User: The target is an Hpt domain-containing protein from Enterobacterales.

Target sequence: MSDPSFFQRFYVALEAYLQQAETEVRNGNLSAACKIAHKMLGLCQLFGTAEQTALCEQAENSQSLPNLRMILGDLRKMLTDNKSDRQ

Starting nanobody, numbered sequentially along the chain: EVQLVESGGGLVQPGGSLRLSCAASGYTVSDLWHGWYRQAPGKGREFVAAIDPDGGTRYADSVKGRFTISRDNSKNTVYLQMNSLRAEDTAVYYCAALDLDGFGRIYWGQGTQVTVSS

Modelled complex:
Amino acid sequence: MSDPSFFQRFYVALEAYLQQAETEVRNGNLSAACKIAHKMLGLCQLFGTAEQTALCEQAENSQSLPNLRMILGDLRKMLTDNKSDRQ
Amino acid sequence: EVQLVESGGGLVQPGGSLRLSCAASGYTVSDLWHGWYRQAPGKGREFVAAIDPDGGTRYADSVKGRFTISRDNSKNTVYLQMNSLRAEDTAVYYCAALDLDGFGRIYWGQGTQVTVSS
């Protein structure tokens, strides 16, 4: 098993930003949500999978709330699946 | 101004060791996430090792047991100890830092060449 504290902190941080981005989408704040997605992209570019990185890149470049909501949903599903596999 | 300066690269025989240093300035090394990456000619940049603000570490499978990432807060420096080097470890090695409190900005060093050859 990898060092669980690094892996745990990475997913805690990514989950926290995802939740913030979801909140901004619910509030209609596209620009704020995209800025949060940019922070998620930095985490994923350095420490995530290629799939996580691709979704974060799509999210930060979204030009509509419906599209961003869909991409964040895909990210949430991916993170939920990863946490289940690691437990 | 954030700066990362790598040093410690060089030419080494297979089985040898090198210690890379990443001297950080403009921030406190324990506040940011750090990683080492490498790029061989004609290939994409590849993750090697990472250390988080609390000292947790992660390694690529290809380097586990041979490489160790660490940091010395008193010198504001991140290290990569590379043991049992192989020809496949030949690459330019880059230090990176992630500033989440900023705008999620990634800072990169200029790179240091490691060549493993007989």
């Amino acid at each position: 098993m990898s060092d669980p504290s690094f892996f745990q902190r990475f997913y805690v941080a990514l989950e926290a930003y995802l939740q913030q981005a979801e909140t901004e989408v619910r509030n209609g704040n596209l620009s704020a949500a995209c800025k949060i997605a940019h922070k998620m992209l930095g985490l994923c570019q350095l420490f995530g999978t290629a799939e996580q990185t691709a979704l974060c890149e799509q999210a930060e470049n979204s030009q509509s709330l419906p599209n961003l909501r869909m991409i964040l949903g895909d990210l949430r599903k991916m993170l939920t699946d990863n946490k289940s596999d690691r437990q | 101004e954030v700066q990362l300066v790598e040093s410690g690269g060089g030419l080494v025989q297979p089985g040898g060791s090198l210690r890379l240093s990443c001297a950080a300035s403009g921030y406190t090394v324990s506040d940011l996430w750090h990683g080492w990456y490498r790029q061989a000619p004609g290939k994409g940049r590849e993750f090697v090792a990472a250390i988080d603000p609390d000292g947790g570490t992660r390694y690529a499978d290809s380097v586990k047991g041979r490489f160790t990432i660490s940091r010395d807060n008193s010198k504001n420096t991140v290290y990569l100890q590379m043991n049992s080097l192989r020809a496949e470890d030949t690459a330019v090695y880059y230090c990176a830092a992630l500033d989440l409190d900023g705008f999620g900005r990634i800072y990169w060093g200029q790179g240091t060449q490691v060549t493993v050859s007989s």

Model: All structures and binding effects here are inferred by computation, not observed in experiments.

User: Can a mutant with L to R at position 98 and I to L at position 106 out-bind the starting design?

Model: No, it is predicted to fall far short, so the starting design remains the template, the best so far on which edits are made. In CDR3, L98 rests against target G42 and L43, and I106 against G42, Q45 and L46. The mutant has no reliable modelled pose. A charged arginine plausibly suits this largely nonpolar patch poorly, but either edit could be responsible.

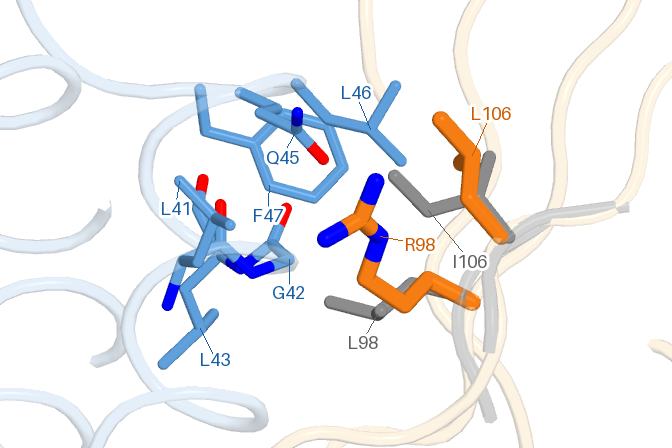
L to R at position 98 and I to L at position 106, overlaid on the template's pose near target G42, L43, Q45 and L46, with old side chains gray, new ones orange and target residues blue. In every panel, a dashed line is a polar contact in that particular model; the text counts only contacts that most of the models share.

User: Does pairing D to N at position 52 with I to T at position 106 raise, lower or preserve binding?

Model: It lowers predicted binding. D52 in CDR2 touches target F6 and forms a salt bridge with R9. Asparagine lacks that charge, while threonine offers less nonpolar surface to target L46. No dependable pose emerges to separate these effects.

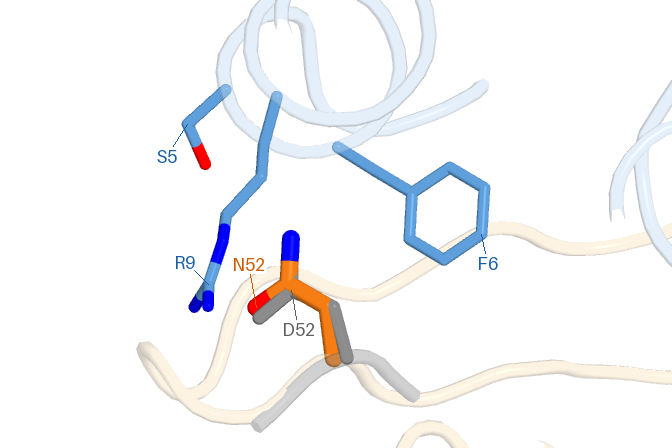
D to N at position 52, beside target S5, F6 and R9.

User: Does W to V at position 33 favour binding or disfavour it?

Model: It strongly disfavours it in the predictions. W33 in CDR1 spreads across target F6, R9, F10, L43 and F47, and with valine the complex cannot be confidently modelled. Valine is hydrophobic too, but probably much too small to cover that surface.

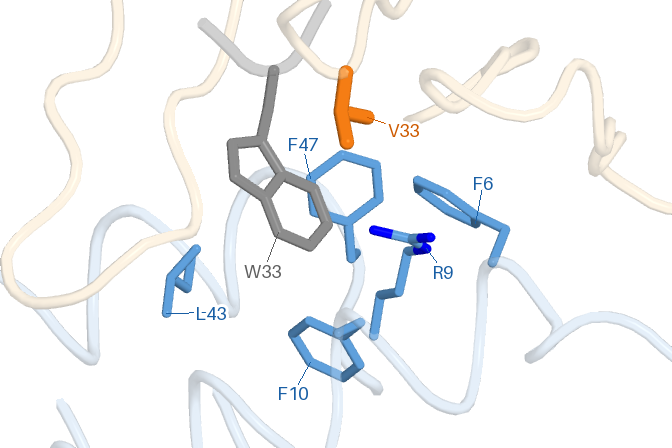
W to V at position 33, among target F6, R9, F10, L43 and F47.

User: What does D to L at position 101 do to complex formation?

Model: It is predicted to leave it about the same, and the template stays. Neither side chain at this CDR3 position makes lasting contact with the target, which may be why the chemistry matters little.

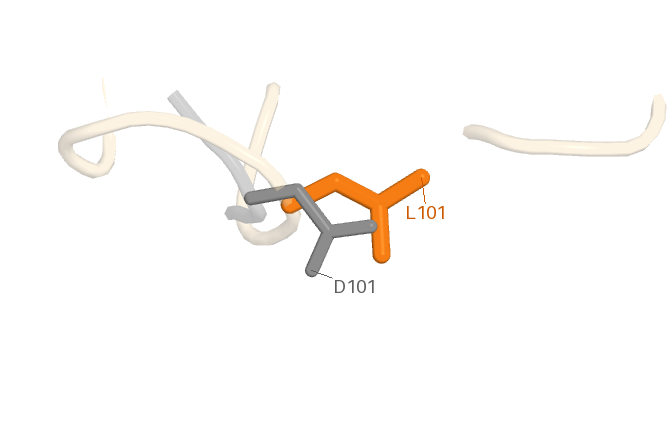
D to L at position 101, with no target residue close enough to show.

User: Rate Y to M at position 59 with F to E at position 103: helps, hurts or neutral?

Model: The pair is predicted to help, and both edits enter the template. Position 59 in CDR2 has no stable target contact before or after. Position 103 in CDR3 only grazes target H38 and K39 with either side chain. Glutamate may complement the lysine's positive charge, but no salt bridge appears, and neither edit can be credited alone.

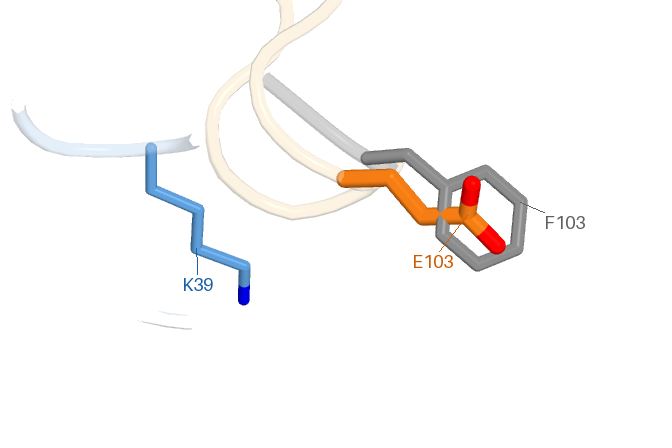
F to E at position 103, near target K39.

User: How would you characterise G to V at position 56 with D to L at position 101?

Model: Predicted binding improves, and both edits are carried forward. G56 in CDR2 hardly reaches target S5, F6 and R9, whereas valine nestles against them. Binder W33 also gains contact with target A13. Position 101 merely brushes target K39 either way. Since that edit alone was neutral on the earlier template, valine's added packing is the likelier explanation, though it is not tested alone.

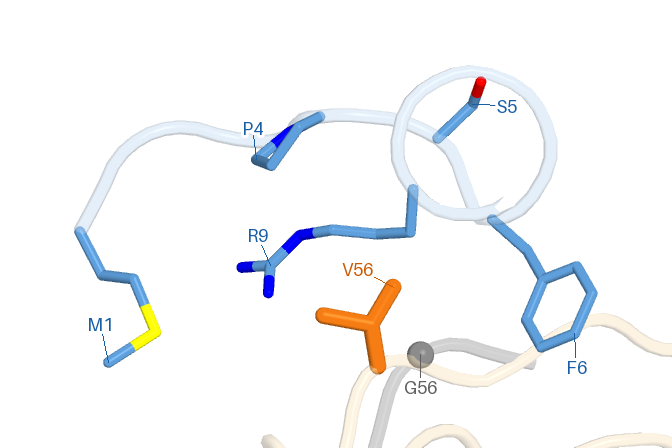
G to V at position 56, beside target S5, F6 and R9.

User: Can H to W at position 34 with L to F at position 100 out-bind the template?

Model: No, the prediction is far worse, with no trustworthy pose. H34 in CDR1 only skims target F47. L100 in CDR3 lies against target Y17, K39 and L43, and its backbone hydrogen-bonds to K39. Both replacements are bulkier, so either might crowd the interface or distort its loop.

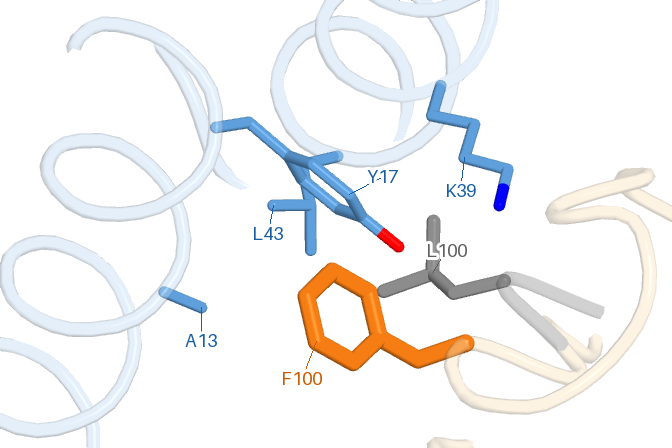
L to F at position 100, near target A13, Y17, K39 and L43.

User: Is binding raised, lowered or preserved by W to S at position 33 with G to Y at position 104?

Model: It is sharply lowered in the predictions, and the binder cannot be placed with confidence. Small, polar serine removes the ring that covers the target's aromatic patch. Tyrosine adds bulk in CDR3, where G104 lightly touches target H38, K39 and G42. The valine mutant suggests that losing W33 could be enough, leaving tyrosine's part unknown.

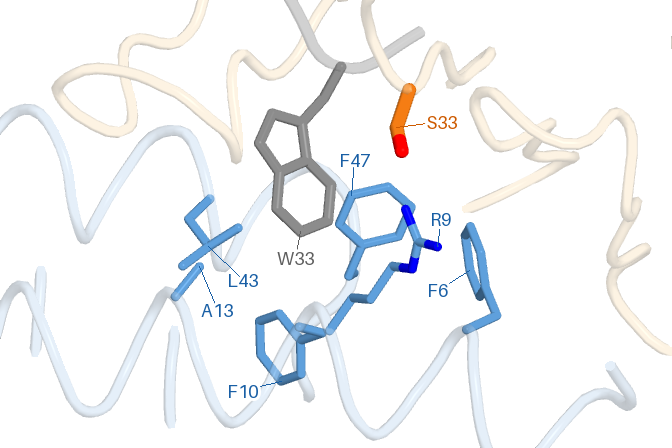
W to S at position 33, among target F6, R9, F10, A13, L43 and F47.

User: Does A to Y at position 50 with G to Q at position 102 favour binding or disfavour it?

Model: The pair is predicted to disfavour it heavily. A50 in CDR2 fits against target F6 and F47, and the backbone of G102 in CDR3 hydrogen-bonds to target K39. The mutant yields no convincing pose. Tyrosine may overfill alanine's space, although glutamine could also disturb the loop.

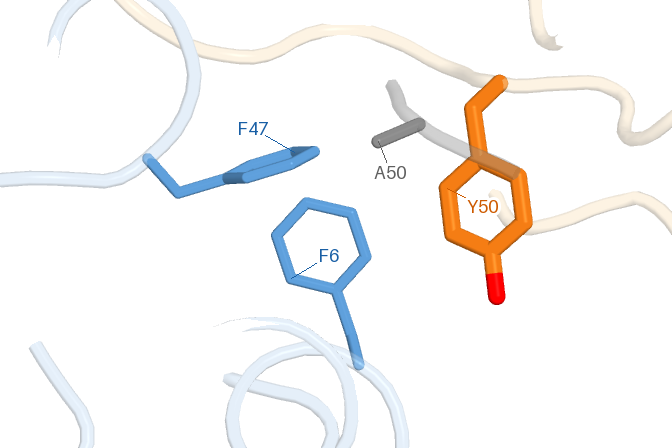
A to Y at position 50, facing target F6 and F47.

User: Predict the effect on complex formation of R to P at position 58 with I to L at position 106.

Model: It is predicted to be strongly disfavoured, with the binder's placement uncertain. R58 in CDR2 leans on target F6, and proline would shorten that side chain and constrain the backbone. Leucine changes the branching against target G42, Q45 and L46. Both mutants carrying L106 do badly, but each has another edit that might explain it.

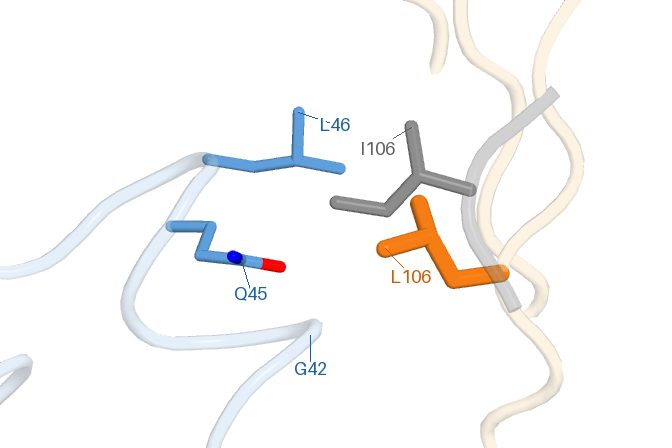
I to L at position 106, beside target G42, Q45 and L46.

User: Does D to T at position 52 with G to A at position 102 help, hurt or prove neutral?

Model: It is roughly neutral in the predictions, and neither edit is kept. Threonine still contacts target F6 and R9 but gives up the salt bridge. Alanine loses the backbone hydrogen bond to target K39, and binder W33 loses target A13. Meanwhile, binder K64 gains a salt bridge to target D3, which may compensate. The charge at position 52 thus seems dispensable, at least in this combination.

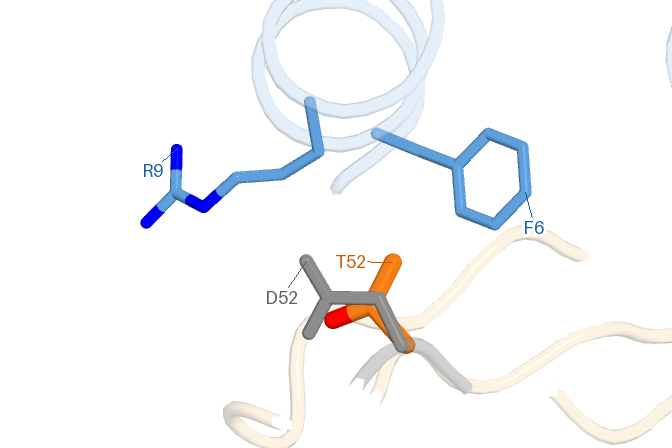
D to T at position 52, beside target F6 and R9.

User: Characterise the binding outcome of G to K at position 104.

Model: Predicted binding is impaired. Lysine turns glycine's glancing contact with target H38, K39 and G42 into real packing, and adds a backbone hydrogen bond to H38. However, binder L100 loses its hydrogen bond to K39, and W33 loses target A13. The new contacts may come at the cost of shifting the loop and putting a positive charge near K39.

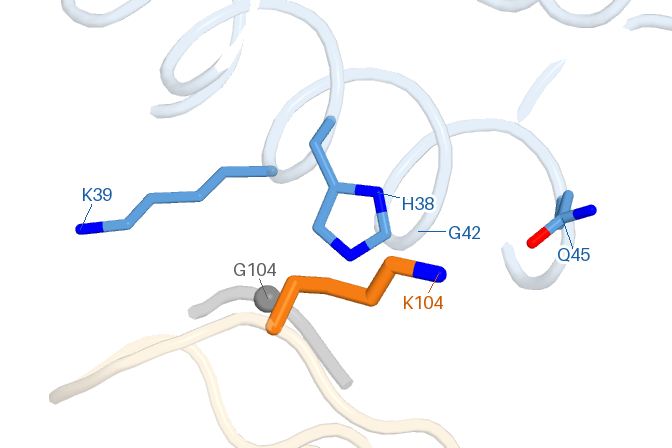
G to K at position 104, near target H38, K39, G42 and Q45.

User: Can D to G at position 54 with D to R at position 99 beat the template?

Model: No, it is expected to bind far worse, and no reliable pose is found. D54 in CDR2 forms a salt bridge with target R9, which glycine cannot do. D99 has no regular target contact, but reversing its charge could unsettle CDR3. Either edit may contribute.

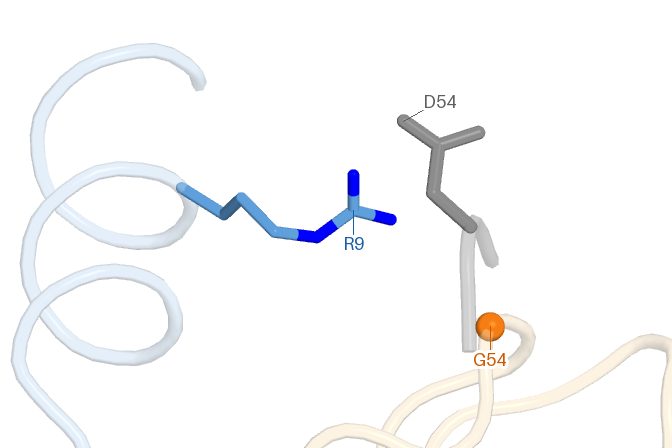
D to G at position 54, beside target R9.

User: Indicate whether W to F at position 33 with L to I at position 98 raises, lowers or preserves binding.

Model: It greatly lowers predicted binding, leaving the pose unresolved. Phenylalanine is aromatic but smaller than tryptophan, and isoleucine branches closer to the backbone than the leucine lying on target G42 and L43. Both edits are conservative, which suggests that exact shape matters at one or both sites.

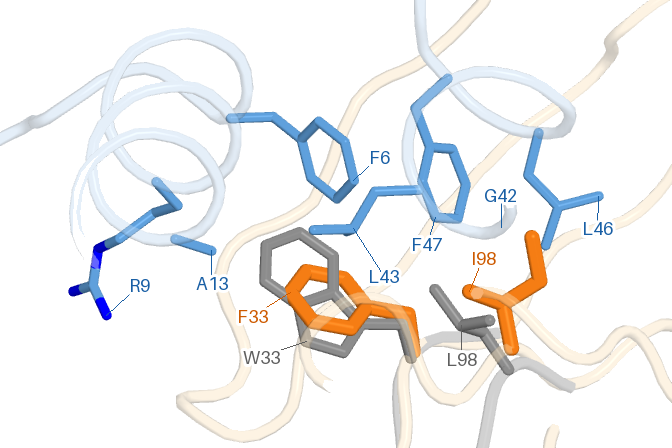
W to F at position 33 and L to I at position 98, overlaid on the template's pose near target F6, R9, G42, L43 and F47.

User: Does A to L at position 50 favour or disfavour binding?

Model: It is predicted to disfavour it severely, with no credible pose. Alanine's methyl group already reaches target F6 and F47, so leucine probably has no room. Crowding would also fit the earlier tyrosine mutant.

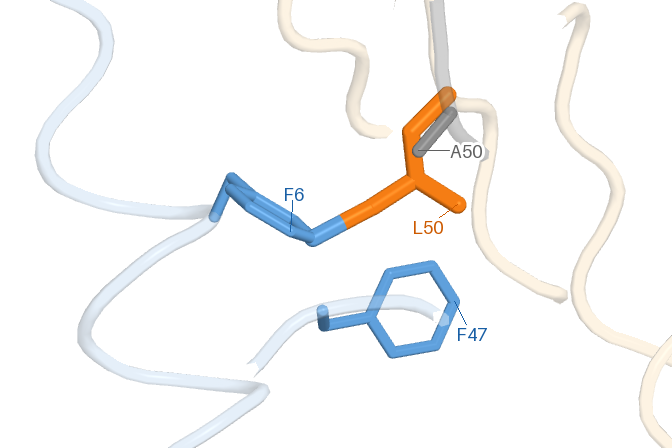
A to L at position 50, facing target F6 and F47.

User: What is the outlook for complex formation with L to E at position 32?

Model: It is predicted to be favoured, and the edit joins the template. Neither residue at this CDR1 position holds a target contact, and binder A96 actually loses its contact with target L46. The contacts do not explain this gain.

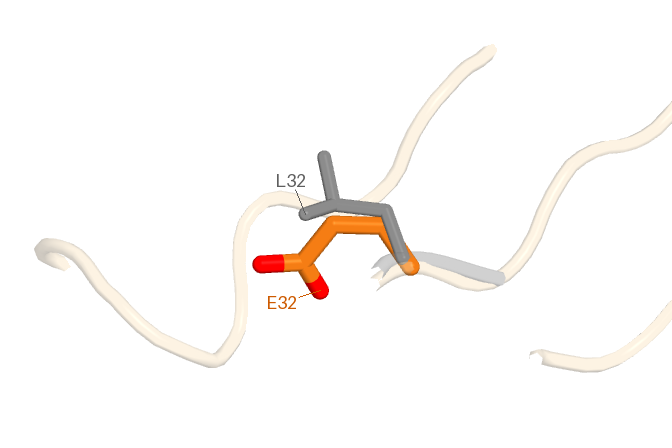
L to E at position 32, with no target residue near enough to show.

User: Rate V to K at position 56: helps, hurts or neutral?

Model: It hurts predicted binding, so valine stays. Valine sits against target S5, F6 and R9, while lysine keeps only S5. A long, positively charged side chain is probably a poor partner for F6 and may be repelled by R9.

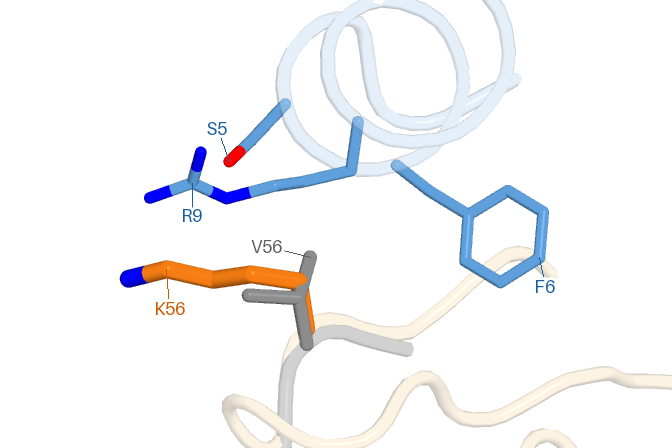
V to K at position 56, beside target S5, F6 and R9.

User: Which design is best overall?

Model: The best is the template carrying E32, V56, M59, L101 and E103. It is predicted to bind far better than the starting design, with moderate confidence in its modelled interface.

Final sequence: EVQLVESGGGLVQPGGSLRLSCAASGYTVSDEWHGWYRQAPGKGREFVAAIDPDGVTRMADSVKGRFTISRDNSKNTVYLQMNSLRAEDTAVYYCAALDLLGEGRIYWGQGTQVTVSS

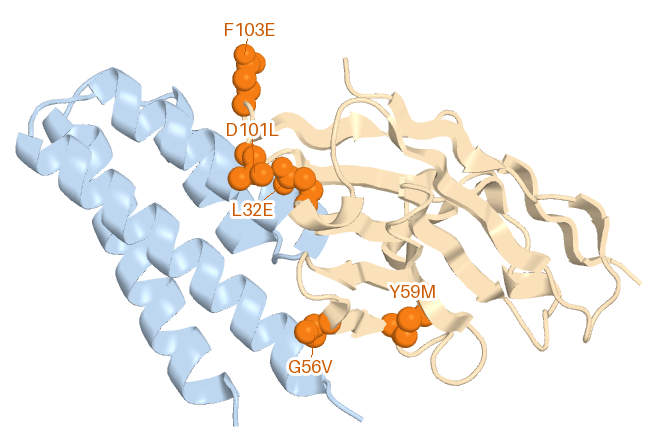
The final complex, with the target pale blue, the binder pale orange and side chains that differ from the start shown as orange spheres.

User: What does this target want from a binder?

Model: The predictions favour close nonpolar packing on its helices. Binder W33 is central, covering target F6, R9, F10, A13, L43 and F47, and every mutant replacing it does far worse. Next to it, they favour a small alanine at position 50 and a compact valine at 56, with R58 against target F6 and F7. D52 and D54 pair with target R9, although one mutant tolerates threonine at 52.

In CDR3, they favour keeping aliphatic L98, L100 and I106 along target Y17, K39, G42, L43, Q45 and L46, though these positions are only edited in pairs. Binder framework residues Y37 and W108 also meet target L46, and binder F47 meets target F47, but none of these is varied. The best design also has glutamates at 32 and 103, whose roles remain unclear.

The predictions argue against shrinking W33, enlarging A50, placing lysine at 56 or 104, and adding contacts at the expense of L100's backbone hydrogen bond to target K39.